Sequence changes in a nanobody modelled against a Halorussus DUF7344 protein

The target is a DUF7344 domain-containing protein from Halorussus, possibly a single domain of it.

Target sequence: MTEGTPAEENSAEVSVTFDLLANARRRGVLYAVKRDGAATVEELAERIAAWQAGAGAQQGEGDASPSPADVRTSLLHVHLPKLADAKVVDYDAHDGTVELAEAHDLDPYLRAAGESESPPSHLTRRTEPAD

Starting nanobody (both chains are numbered sequentially): QVQLVESGGGLVQAGGSLRLSCAASGRTTSVFVFGWFRQAPGKEREFVAAIRRRKDITYYADSVKGRFTISRDNAKNTVYLQMNSLKPEDTAVYYCAAKRYLRDDYDDPDEYNYWGQGTQVTVSS

The two are predicted to dock like this:
């Protein structure tokens, strides 16, 4: 991020922010991690899969609800790397854990998205540990 | 499925030192905070100290600050409590605990998901 730069650089930063928030699973990661400070990839996969199967994201294609395994695959290969590259989360692929980083620019937008979509209890309440 | 086993308790004279160990096994990457609690006869469990698994960030009860040091060795999945300048009021069963969430409630025993069996520490005057 470049401080003191022209409005063009600020506009590019806004575009990066909206790109990060454009995907429900990335928002799901951020909702969960902002609430708890950290989570395992397995925990995120289960909570996001539950969200997408139930109250928040039912889609009319094929009618197959995403499995935790499908969500996990997309988190590992697409979403967590993208969030980590943007320094919004600290993703440890070896450890299988995600921690909140200093995500300064996303808070107002994430809050607005949360108010609009009312994040379901699966993402904002503690669940029993994955054993 | 995290198992915690404490060791190192015993009898020590006031002013002495003792080091407790807590060996963690199982899915240890699913927990983010390790803590020590203690319980004297007829009292509630009280917070002693906590440490984050992935960072050297520690928390202490006021009653033990400056005397107790919590540390960890991630290669051995072991958490330690070095207790110096022990007093008779430190007499208790000491429990190791592990917490799934990284939130600030490090001193609330109800927030800890896994507990060891406890080890007795007795400080004689």

All structures and binding effects described here are predicted by computation, and none has been measured.

Design 1. The changes Y101W, R103F and Y114W, all in the binder's CDR3 loop, together rank lower than the starting sequence. They enlarge two aromatic side chains and replace a positive charge with a third ring. Neither sequence takes up a reliable position on the target, so there are no contacts to explain the difference. The starting sequence remains the parent.

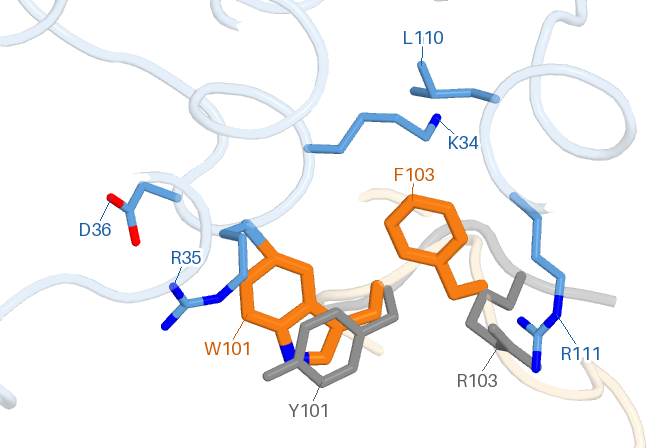
Y101W and R103F near target K34, R35 and D36, with the old binder laid onto the new pose, old side chains in gray, new ones in orange and target residues in blue. The close-ups each come from a single predicted structure, whose polar contacts are dashed; only those that persist from model to model count as bonds in the text.

Design 2. R100L, alone in CDR3, is computed to be unfavorable. Leucine removes a positive charge and the hydrogen-bonding groups of arginine. Either could matter against a target rich in acidic residues, but the binder's placement is still uncertain and no particular partner can be named. The arginine stays.

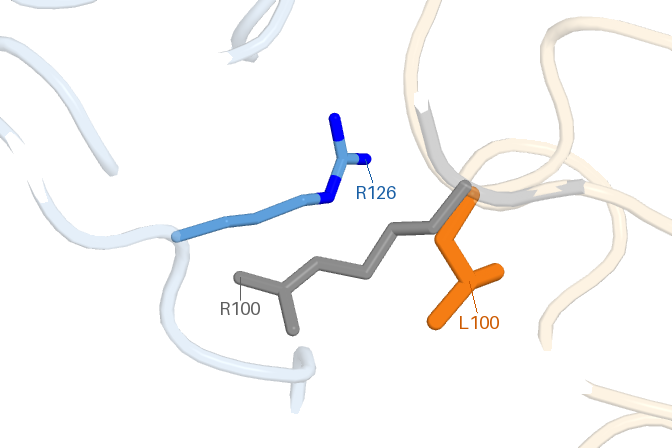
R100L near target R126, with the old binder laid onto the new pose.

Design 3. Combining F32M in CDR1 with E111I in CDR3 gives a sequence inferior by the score. A rigid ring becomes a flexible chain, and an acid becomes a branched hydrocarbon. With no dependable model of the complex before or after, the loss cannot be traced to either change, and both are dropped.

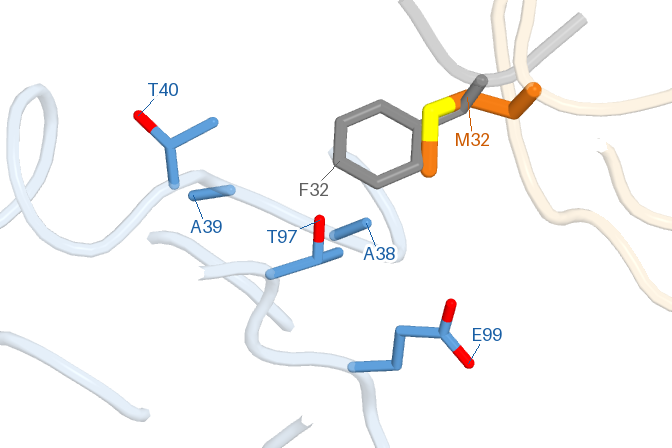
F32M with target A38, A39, T40, T97 and E99.

Design 4. The consecutive CDR3 changes R100P, Y101R and L102A rank lower. They move the positive charge along by one position, restrict the backbone with proline and remove a ring and a branched side chain. The binding mode remains undefined, leaving the cause unknown and the parent sequence unchanged.

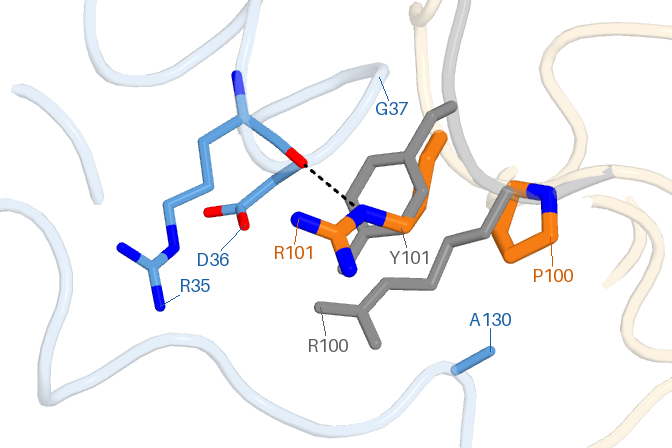
Y101R and R100P near target R35, D36 and G37, with the old binder laid onto the new pose.

Design 5. R54K in CDR2 ranks higher and becomes the parent sequence. The binder now has a credible position on the target. Its K54 lies against target D92, on a strand, and forms salt bridges with both D92 and the nearby loop residue D95. Arginine and lysine are both positive, so the gain presumably comes from geometry: the compact amino group of lysine may fit between these carboxylates better than the broad, flat end of arginine.

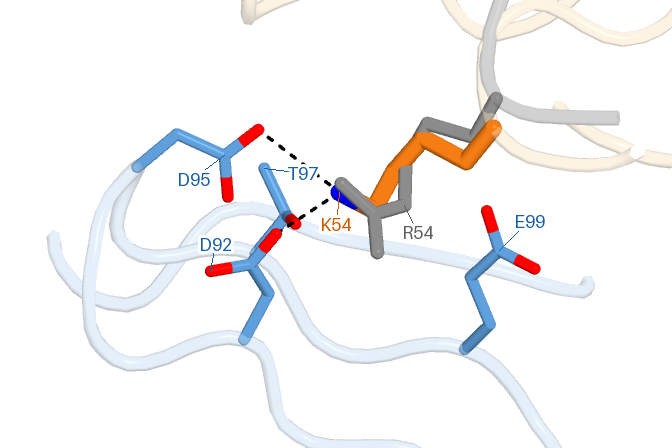
R54K with target D92, D95, T97 and E99.

Design 6. K55H in CDR2, with Y101H and L102Y in CDR3, is computed to be strongly unfavorable, and the complex is no longer well defined. In the parent, binder K55 forms a salt bridge with target D90, and binder Y101 rests against target D36 and R126. Binder L102 makes a backbone-to-backbone hydrogen bond with target D36 while its contacts extend over G37, A38 and E99. Histidine is mostly uncharged at neutral pH and probably replaces K55 poorly, and tyrosine may be too bulky at 102. These effects cannot be separated, and none of the changes is kept.

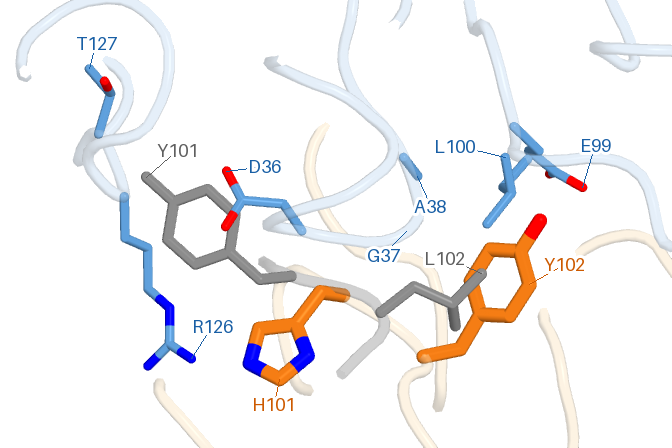
L102Y and Y101H with target D36, G37, A38, E99 and R126.

Design 7. With T29P in CDR1 and Y101Q in CDR3, the binder is superior by the score, and both changes carry forward. Binder P29 touches target D95 as the threonine did. Binder Q101 stays against target D36 but gives up the tyrosine's contact with target R126, so that contact appears dispensable. Proline may steady CDR1, or a flexible polar side chain may suit the surroundings of D36, but the contacts show no clear source for the gain.

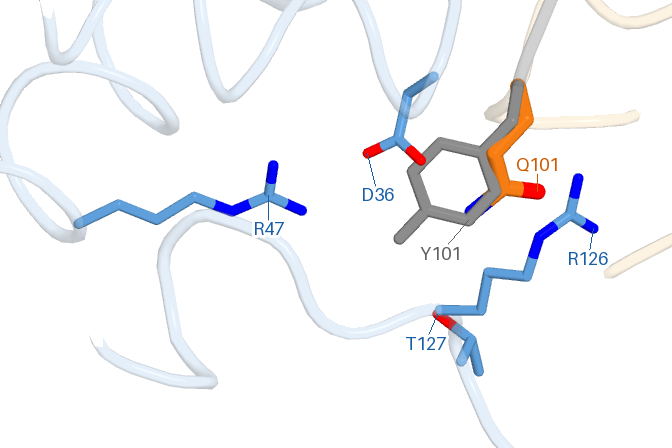
Y101Q with target D36, R47, R126 and T127.

Design 8. R53N in CDR2 and L102E in CDR3 rank far lower, with no trustworthy placement of the binder. The parent's R53 forms a salt bridge with target D95, which neutral asparagine cannot reproduce. Glutamate at 102 would put a negative charge where the leucine lies beside target D36 and E99. Lost attraction and added repulsion are both plausible causes, and the parent sequence is retained.

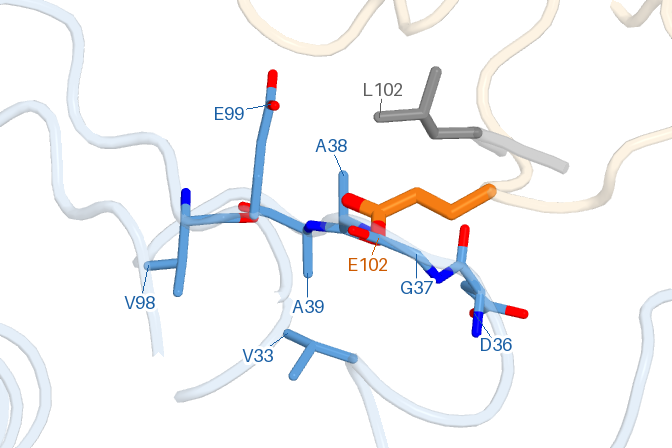
L102E with target D36, G37, A38 and E99, the variant laid onto the earlier design's pose.

Design 9. The set R27Y and S30L in CDR1 and L102Y in CDR3 is markedly inferior by the score and is discarded. The parent's R27 pairs with target E42, and its S30 only grazes target T40 and E43. The changes remove that charge and add bulk at 30 and 102, and the binding mode becomes uncertain. L102Y is shared with design 6, which suggests that a ring fits poorly against target G37 and A38, although other changes accompany it in both cases.

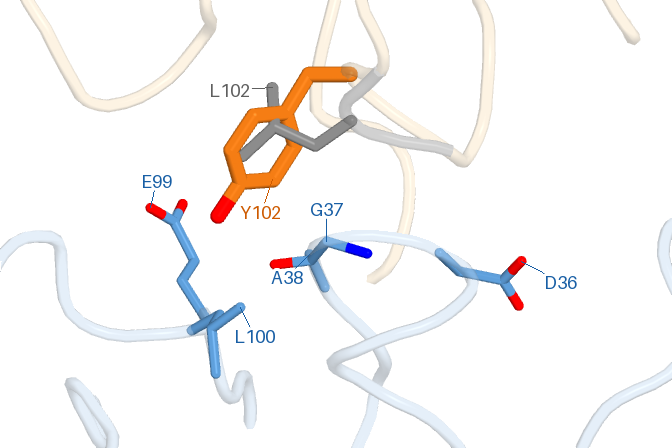
L102Y with target D36, G37, A38 and E99, the variant laid onto the earlier design's pose.

Design 10. P29I in CDR1 together with R100Y in CDR3 is computed to be highly unfavorable, and the model no longer settles on an interface. In the parent, binder P29 contacts target D95, and binder R100 forms a salt bridge with E43 on a target helix. Tyrosine cannot supply that charge, and isoleucine lifts the backbone restraint of proline. Either could account for the drop, and neither is adopted.

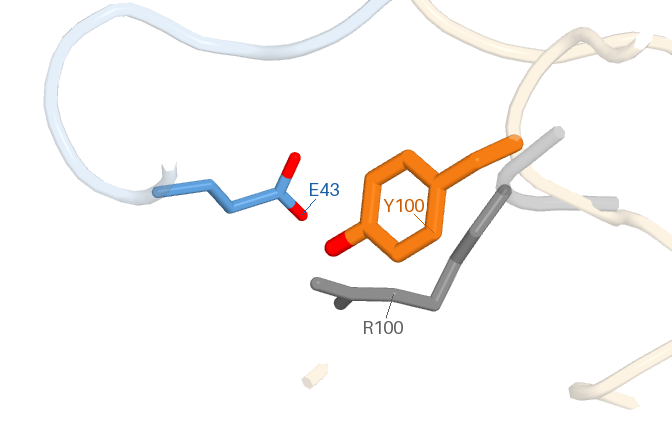
R100Y with target E43, the variant laid onto the earlier design's pose.

Design 11. R27K in CDR1, D56G in CDR2 and Q101K in CDR3 rank higher and form the new parent sequence. Binder K101 keeps the contact with target D36 and brings a complementary charge to it. Position 56 has no persistent target contact before or after, but removing its acid makes CDR2 more positive. Binder K27 loses the salt bridge that arginine made with target E42, so that pair is apparently not essential. Elsewhere, binder K54 gains contact with target E99, and binder R103 is no longer close to the like charge of target R126. Better charge matching is a reasonable inference, though no single change can take the credit.

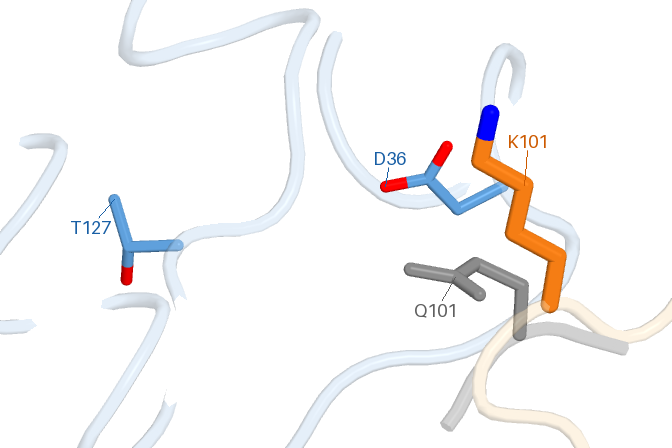
Q101K with target D36 and T127.

Design 12. K99R, at the start of CDR3, leaves the ranking essentially unchanged. Neither side chain makes lasting contact with the target, and the charge is conserved, which is consistent with a neutral result. The parent sequence keeps its lysine.

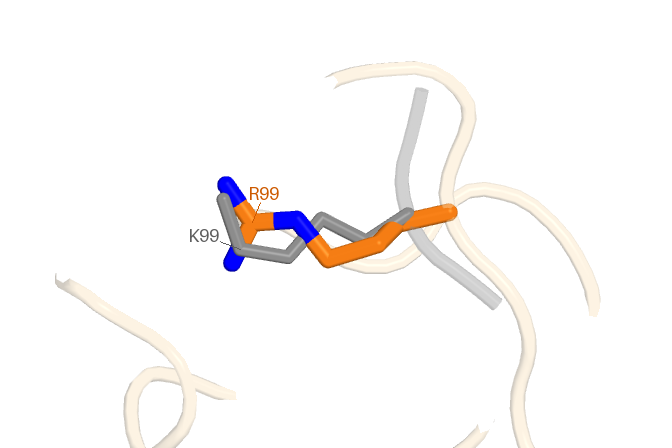
K99R, with no target residue close enough to be drawn.

Design 13. R100Y, this time alone, ranks far lower. In the current parent, binder R100 lies against target R126 despite their like charges. The tyrosine removes this repulsion, hydrogen bonds to the backbone of R126 and touches R126, E128 and P129 near the target's C terminus. These contacts look like an improvement and do not explain the result. Since leucine also ranks lower here in design 2, the position probably benefits from arginine's charge, which can pair with target E43 as it does in the parent of design 10. R100 is kept.

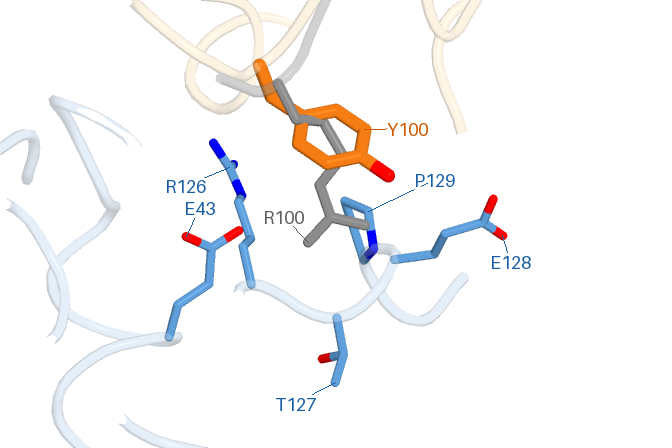
R100Y with target E43, R126, E128 and P129.

Design 14. The CDR1 pair P29L and F32M is much inferior by the score, and the binder's position becomes unreliable. The parent's P29 makes only light contact with target T40, D95 and T97, whereas its F32 sits on a strand surface formed by target A38, A39, T97 and E99. A flat ring may cover these small side chains better than methionine does, and proline may help hold the loop in shape. Neither change is isolated, and both parent residues remain.

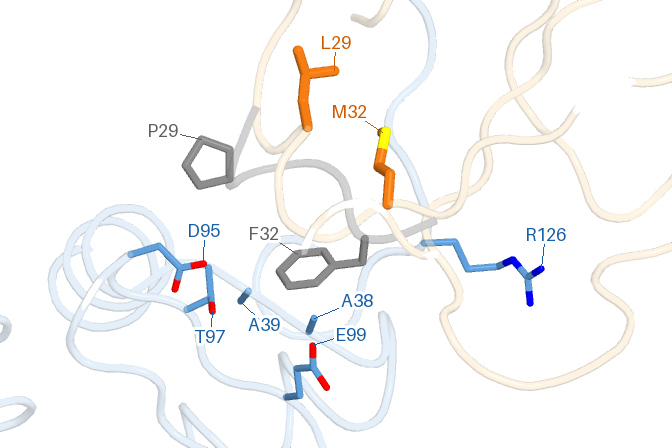
F32M and P29L with target A38, A39, D95, T97 and E99.

Design 15. L102T and D104G in CDR3 are computed to be favorable, and both are kept. Binder T102 preserves the backbone hydrogen bond with target D36 but gives up the leucine's contacts with G37, A38 and E99. Position 104 has no regular target contact in either form. Between them, binder R103 trades a hydrogen bond to the backbone of target R35 for one to the backbone of K34, and gains a backbone-to-backbone bond with D36. A smaller residue at 102 and a flexible, uncharged one at 104 may let the loop settle against the end of this target helix, but their separate contributions are unknown.

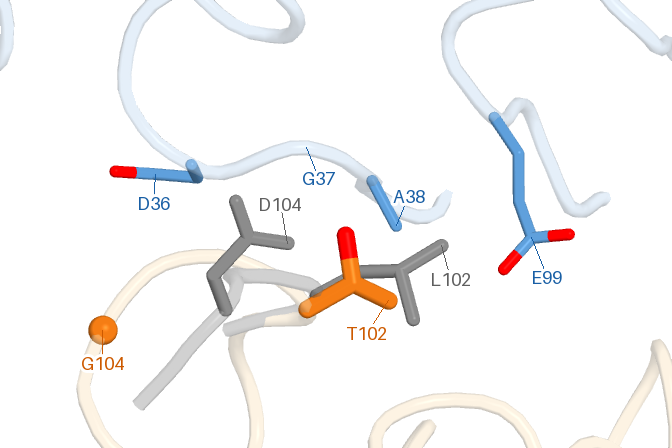
L102T and D104G with target D36, G37, A38 and E99.

Design 15 is the best overall and ranks far higher than the start, with a predicted interface of moderate confidence. Its net changes are R27K, T29P, R54K, D56G, Y101K, L102T and D104G.

Final sequence: QVQLVESGGGLVQAGGSLRLSCAASGKTPSVFVFGWFRQAPGKEREFVAAIRRKKGITYYADSVKGRFTISRDNAKNTVYLQMNSLKPEDTAVYYCAAKRKTRGDYDDPDEYNYWGQGTQVTVSS

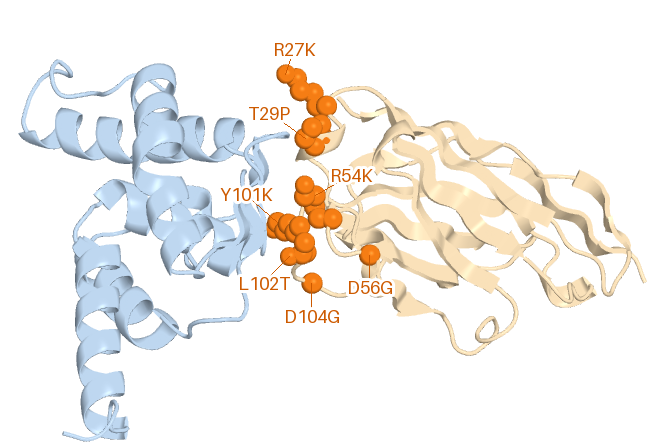
The whole final complex, with the target in pale blue, the binder in pale orange and the side chains that differ from the start as orange spheres.

Against this target, the predictions favor positive side chains facing its acidic residues. In the binder's CDR2, R52 pairs with target E99, R53 with D95, K54 with D92 and D95, and K55 with D90. Lysine is preferred to arginine at 54, the only gain traced to a single change. In CDR1, the ring of F32 covers target A38, A39, T97 and E99, and proline at 29 fares better than the bulky aliphatic replacements, though always alongside other changes.

In CDR3, the predictions favor arginine at 100, paired with target E43, and lysine at 101, which forms a salt bridge with target D36 in the final model. The backbones of binder T102 and R103 also hydrogen bond to D36, an arrangement compatible with a small residue at 102 and glycine at 104. Binder R100 and R103 lie close to target R47 and K34 respectively, so some nearby like charge is tolerated. The clearest thing to avoid is replacing R100 with leucine or tyrosine, even where new contacts appear. On weaker evidence from combined changes, the predictions also argue against neutralizing 53 or 55, putting methionine at 32, or placing a ring or an acid at 102.